The starting design is an 87-residue minibinder that rests its second and fourth helices against a mostly helical patch of its target, an ABM domain-containing protein.

Starting design: SLSDKQIRQALDRMARIAKEEGLDNEKAVDKIFDILASMSIKDLKRLKKELERRKKKAGKKERQDLKKIIKGTKMMIFIKEMEEANQ

Target: MSQDRLEESTVEESAVEKSSEGESSASVADGLARTPQPPYYAVIFTSLKAEYGHGYAEMAERMLELAAQQPGFLGVESAREQLGITVSYWASREAIAAWKANIEHREAQRLGRERWYSAFRTRICRVEREYGMSG

On binder helix 2, Glu26 and Asp30 form salt bridges with target Arg106, and Asp34 with target Arg110, while Val29 and Phe33 pack alongside. Binder helix 4 gathers Met75, Phe78 and Ile79 around target Met59, lays Met82 over target Gly55 and pairs Glu83 with target Arg115.

All structures and outcomes here are predictions, with no binding measurements behind them. Each step mutates the incumbent, the best binder so far, and is judged against it.

Step 1. What does alanine in place of Glu26 do?

Result: The mutation is predicted to weaken binding. Glu26, on helix 2, lies against target Lys100 and Ala101 and forms a salt bridge with target Arg106. Alanine still touches the arginine but loses the charge pairing and the other contacts, which probably explains the cost.

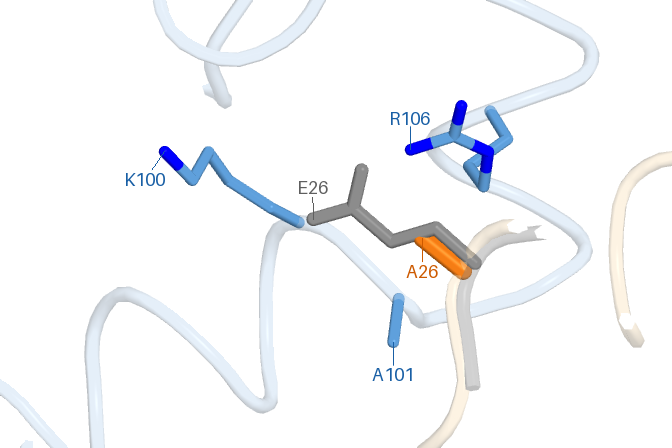
Alanine (new side chain, orange) in place of Glu26 (old side chain, gray), with target Lys100, Ala101 and Arg106 in blue. Only one of the repeated predictions is pictured each time, with dashes for its possible hydrogen bonds; only those that persist from model to model count as bonds in the text.

Step 2. How does the binder fare with glutamine in place of Lys71 and glutamate in place of Asn86?

Result: It ranks far worse. On helix 4, Lys71 meets target Glu104 and Asn86 hydrogen-bonds to target His54; the variant cannot be placed reliably. Both mutations make the helix more negative near target glutamates, a possible cause, but their effects cannot be separated.

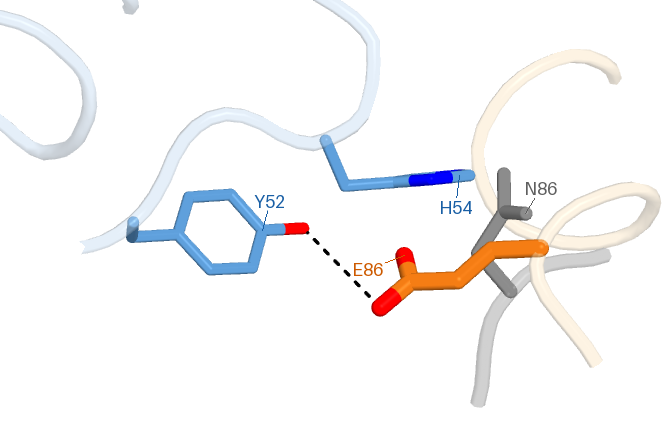
Glutamate in place of Asn86, near target Tyr52 and His54.

Step 3. What follows from tyrosine in place of Met82?

Result: This is computed to be highly unfavorable. Met82 on helix 4 covers Gly55 in a target loop, and with tyrosine no dependable binding arrangement emerges. A rigid ring may fit poorly so close to the target backbone.

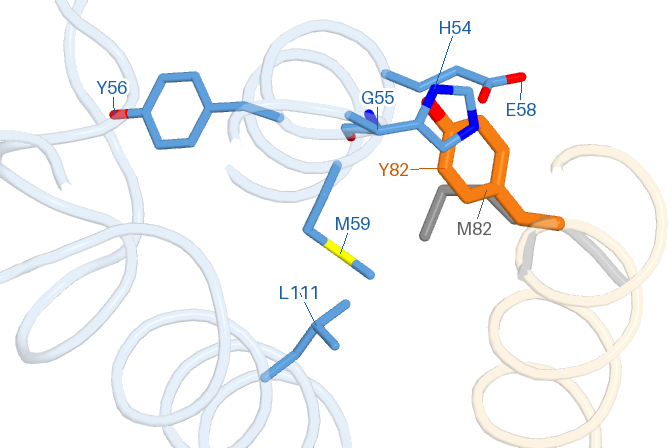
Tyrosine in place of Met82, overlaid on the earlier pose near target Gly55, Glu58 and Met59.

Step 4. What about methionine in place of Leu23, with glutamate in place of Asp34?

Result: The pair is predicted to impair binding severely. Leu23, in a binder loop, only grazes target Ala101, whereas Asp34 pairs with target Arg110. A longer acid might upset that salt bridge, but the variant's placement is uncertain and either mutation could be responsible.

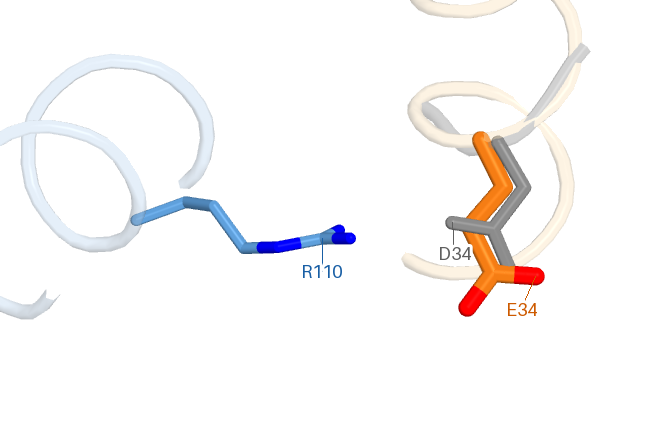
Glutamate in place of Asp34, overlaid on the earlier pose beside target Arg110.

Step 5. How does histidine in place of Met76 compare with the incumbent?

Result: It ranks much worse. Met76 on helix 4 rests against target Glu107, and the histidine variant has no trustworthy pose. The ring may be harder to accommodate than a flexible, unbranched chain.

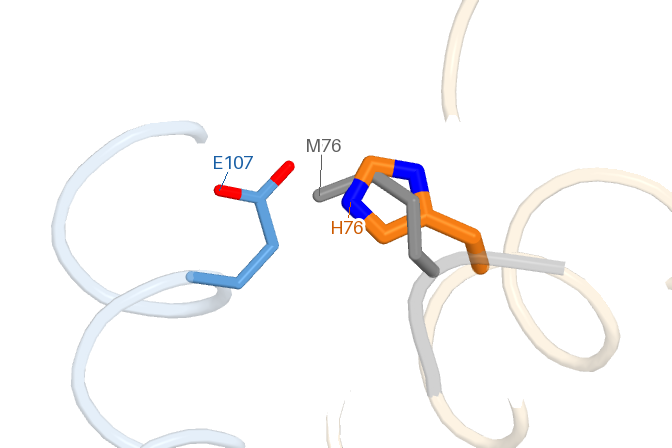
Histidine in place of Met76, beside target Glu107.

Step 6. What happens with aspartate in place of Glu26 and methionine in place of Phe78?

Result: Together they are predicted to be strongly deleterious. The shorter acid may struggle to reach target Arg106, and methionine removes the helix 4 ring that lies on target Glu58 and Met59. With the complex poorly defined, neither explanation can be singled out.

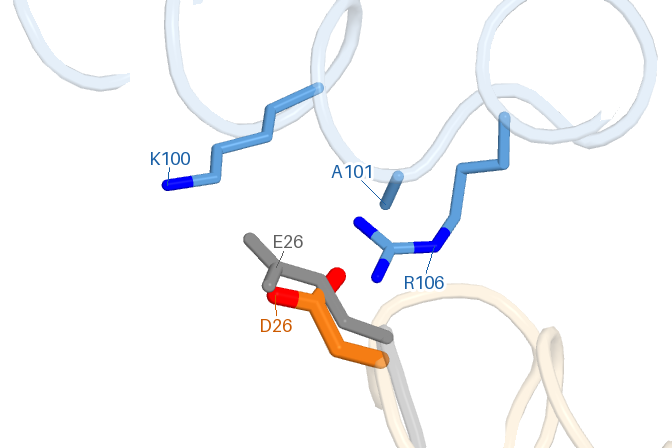
Aspartate in place of Glu26, overlaid on the earlier pose near target Lys100, Ala101 and Arg106.

Step 7. What comes of methionine in place of Asp24 and phenylalanine in place of Met75?

Result: The pair is predicted to strengthen binding, and both mutations enter the incumbent. Phe75 on helix 4 keeps the old contacts with target Met59, Met63, Glu104 and Glu107, though not Arg62. In the binder loop, Asp24 brushes target Ala101, while Met24 has no consistent partner at this stage.

Elsewhere, binder Phe33 trades target Arg110 for Ile103, and binder Asn86 gains a hydrogen bond to target Glu58. Binder Glu26 leaves target Lys100 and Ala101, and binder Asp30 nears the like charge of target Glu107. An aromatic ring plausibly suits the target's methionines, but the credit belongs to the pair.

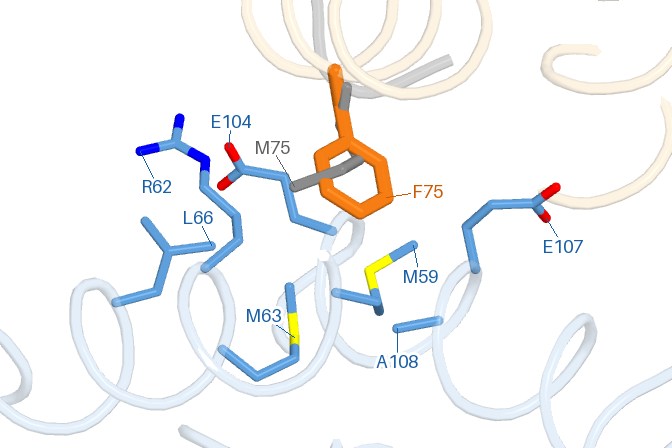
Phenylalanine in place of Met75, among target Met59, Arg62, Met63, Glu104 and Glu107.

Step 8. What is the effect of alanine in place of Val29, plus aspartate in place of Gly72?

Result: The combination ranks far worse. Val29 on helix 2 packs against target Ile103 and Arg106, and Gly72 on helix 4 skims the same isoleucine. The new contacts are uncertain, but lost nonpolar packing or a charge beside that hydrophobic residue could each be costly.

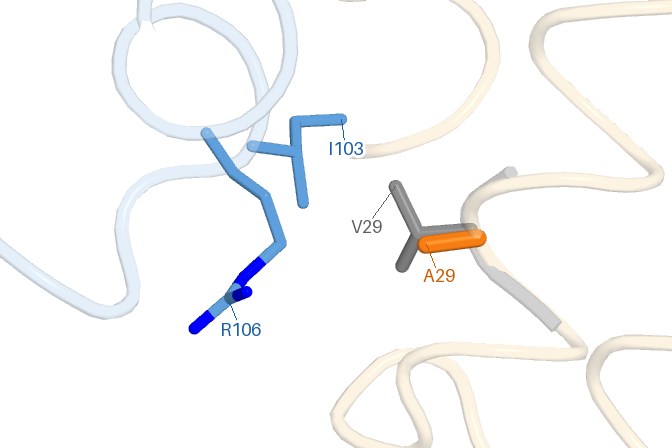
Alanine in place of Val29, overlaid on the earlier pose near target Ile103 and Arg106.

Step 9. What does glutamate in place of Lys19 do?

Result: The charge reversal is predicted to be neutral, and the incumbent stays. Neither side chain at this helix 1 position keeps in contact with the target, consistent with the lack of effect.

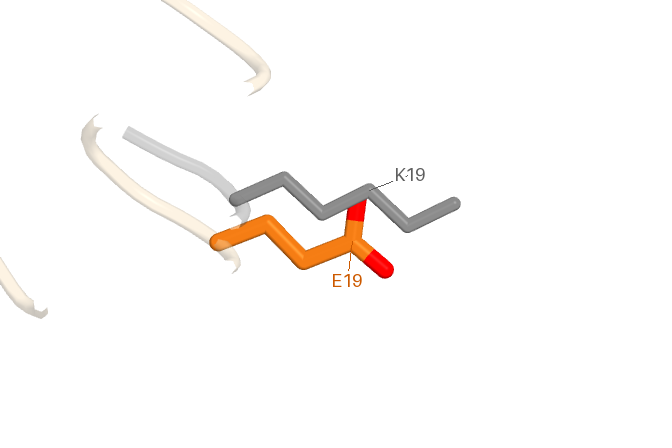
Glutamate in place of Lys19, with no target residue close enough to draw.

Step 10. How does the binder fare with leucine in place of Glu26 and methionine in place of Glu83?

Result: It ranks about the same, so neither mutation is kept. Salt bridges to target Arg106 and Arg115 disappear. Instead, Leu26 meets target Lys100 and Ala101, Met83 on helix 4 meets target Tyr52 and Leu111, and binder Met24 settles against target Ala97 and Ala98. New packing may offset the lost charge pairs.

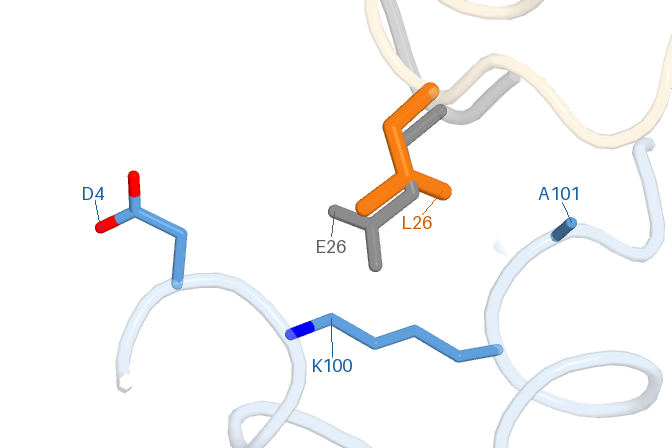
Leucine in place of Glu26 near target Lys100 and Ala101, with the old binder overlaid on the new pose.

Step 11. What follows from tryptophan in place of Asp34?

Result: Binding is predicted to weaken sharply. The helix 2 aspartate forms a salt bridge with target Arg110 that a bulky, uncharged ring cannot reproduce. That loss is a likely cause, although the variant yields no reliable structure of the complex.

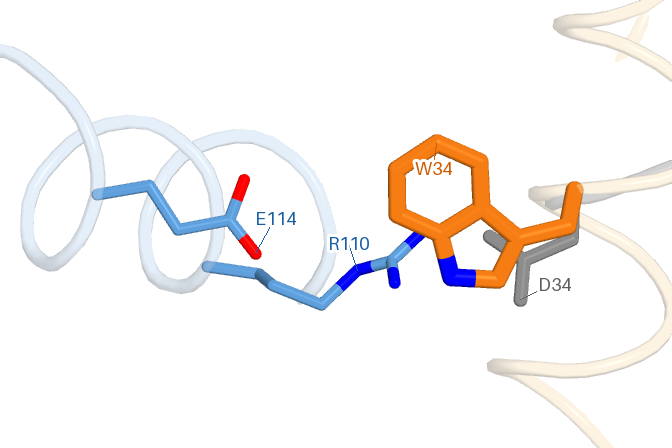
Tryptophan in place of Asp34, overlaid on the earlier pose near target Arg110 and Glu114.

Step 12. What about isoleucine in place of Lys71, with glutamine in place of Met82?

Result: These mutations are computed to be very unfavorable. In the incumbent, Lys71 lightly touches target Glu104, and Met82 lies on target Gly55 and Glu58. The variant's position is unresolved; losing the positive charge, making a packing residue polar, or both may be responsible.

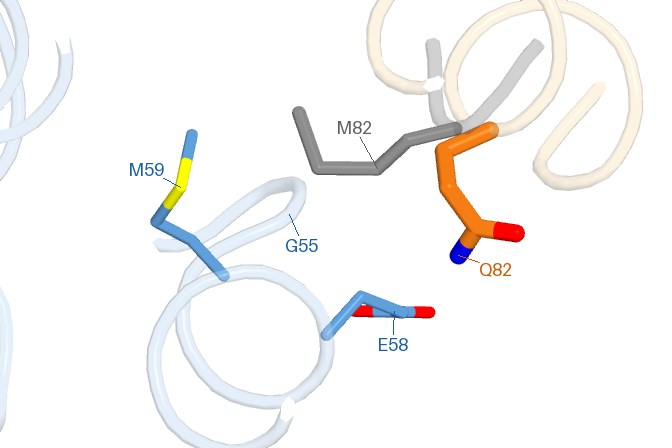
Glutamine in place of Met82, overlaid on the earlier pose near target Gly55, Glu58 and Met59.

Step 13. How does glutamine in place of Gly72 compare with the incumbent?

Result: It ranks much worse. Gly72 just reaches target Ile103, and the glutamine variant finds no convincing fit. Glycine's faint contact may conceal a lack of room for a larger side chain, which would also agree with step 8.

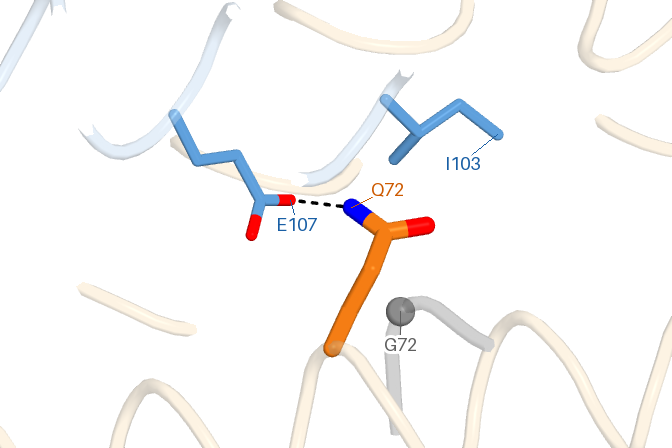
Glutamine in place of Gly72, near target Ile103 and Glu107.

Step 14. What happens with tryptophan in place of Met82?

Result: The mutation is predicted to be highly deleterious. Tryptophan stays on target Gly55 but exchanges target Glu58 for Trp116. Farther away, binder Met24 and Glu26 gain packing, while binder Asp30 loses the salt bridge it makes with target Arg110 in the incumbent. As with tyrosine, a large ring may disturb how the binder sits.

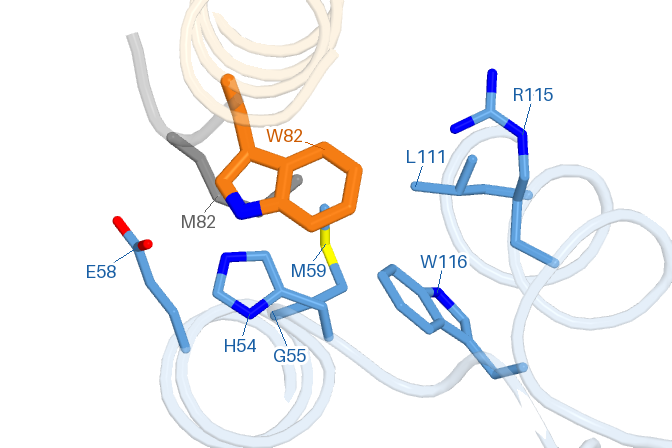
Tryptophan in place of Met82, among target Gly55, Glu58, Met59 and Trp116.

Step 15. What is the effect of arginine in place of Asp30?

Result: It is predicted to impair binding greatly. Asp30 on helix 2 pairs with target Arg110 despite lying near target Glu107. Arginine might relieve the repulsion between acids, but it would face another arginine. No clear pose emerges, and the salt bridge appears to matter more.

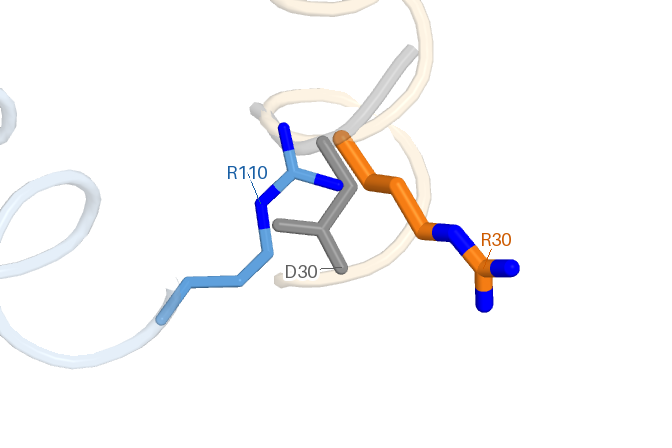
Arginine in place of Asp30, overlaid on the earlier pose beside target Arg110.

Step 16. What comes of glutamine in place of Met76?

Result: This is computed to be favorable, and Gln76 joins the incumbent. Met76 by now only grazes target Glu107, glutamine makes no lasting target contact, and binder Ile79 loses its contact with target Met59. The contacts do not explain the gain.

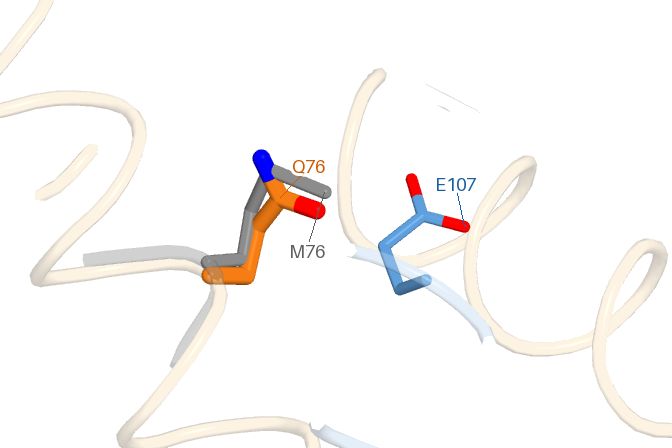
Glutamine in place of Met76, near target Glu107.

Step 17. How does the binder fare with tyrosine in place of both Asp30 and Phe33?

Result: It ranks far worse. Tyr30 removes the acid that pairs with target Arg110, and Tyr33 adds a hydroxyl to the helix 2 ring lying against target Ile103 and Glu107. Either could hurt, and the modelled complex is too uncertain to say which.

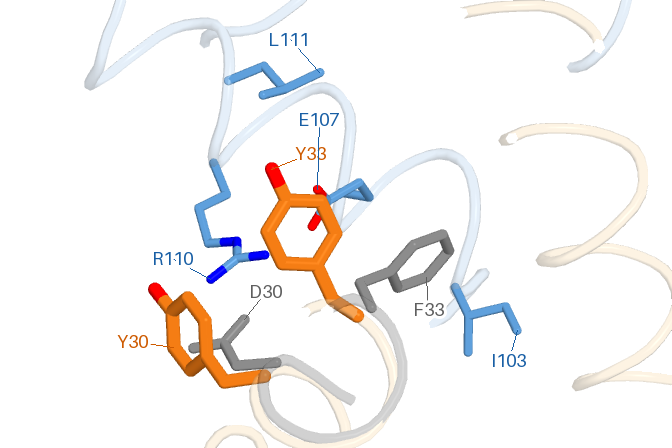
Tyrosines in place of Asp30 and Phe33, overlaid on the earlier pose near target Ile103, Glu107 and Arg110.

Step 18. What does glutamine in place of Lys68 do?

Result: The mutation is predicted to improve binding and is kept. Old and new side chains alike, on helix 4, only brush target Ile103. A positive charge is removed, but the contacts offer no clear reason for the benefit.

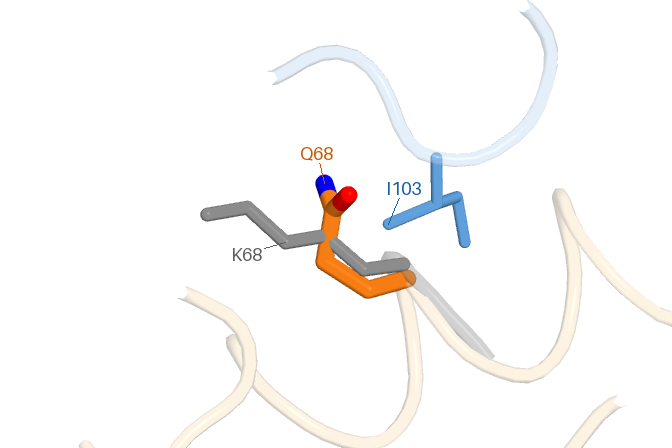
Glutamine in place of Lys68, near target Ile103.

The best design overall carries Met24, Gln68, Phe75 and Gln76. It ranks far better than the start, and its interface is predicted with confidence.

Final design: SLSDKQIRQALDRMARIAKEEGLMNEKAVDKIFDILASMSIKDLKRLKKELERRKKKAGKKERQDLKQIIKGTKFQIFIKEMEEANQ

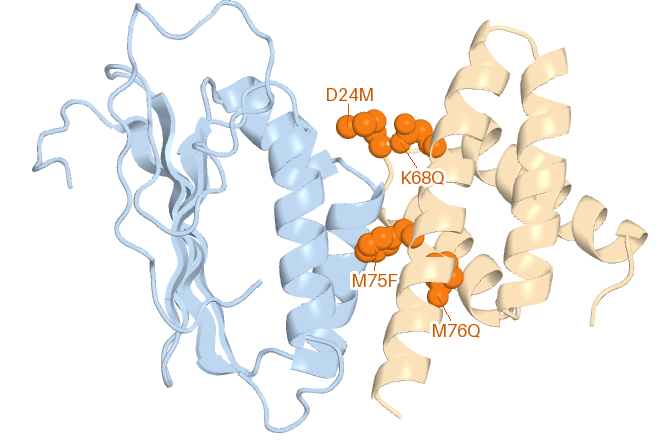
The final complex, with the target pale blue, the binder pale orange and side chains that differ from the start as orange spheres.

Against this target, the predictions favor a nonpolar center flanked by acids that meet the target's arginines. On binder helix 4, that means Phe75 against target Met59 and Met63, Phe78 against target Glu58, Met59 and Arg62, Ile79 against target Leu111, and a flexible Met82 by target Gly55 and Trp116. On helix 2, Val29 and Phe33 cover target Ile103, while Asp30 and Asp34 pair with target Arg110.

Around the edges, binder Lys71 meets target Glu104, and binder Asn86 hydrogen-bonds to target Glu58. Binder Met24, tested only together with Phe75, ends up on target Ala101, and the binder backbone at positions 23 and 24 hydrogen-bonds to target Arg106. Binder Glu83 pairs with target Arg115, although nonpolar residues at binder positions 26 and 83 together rank about as well. Glutamine is favored at binder positions 68 and 76, despite little direct contact.

The predictions disfavor giving up the acid at binder position 30 or 34, large rings at 82, histidine at 76, alanine at 26 in the starting design, and a sizeable side chain in place of Gly72.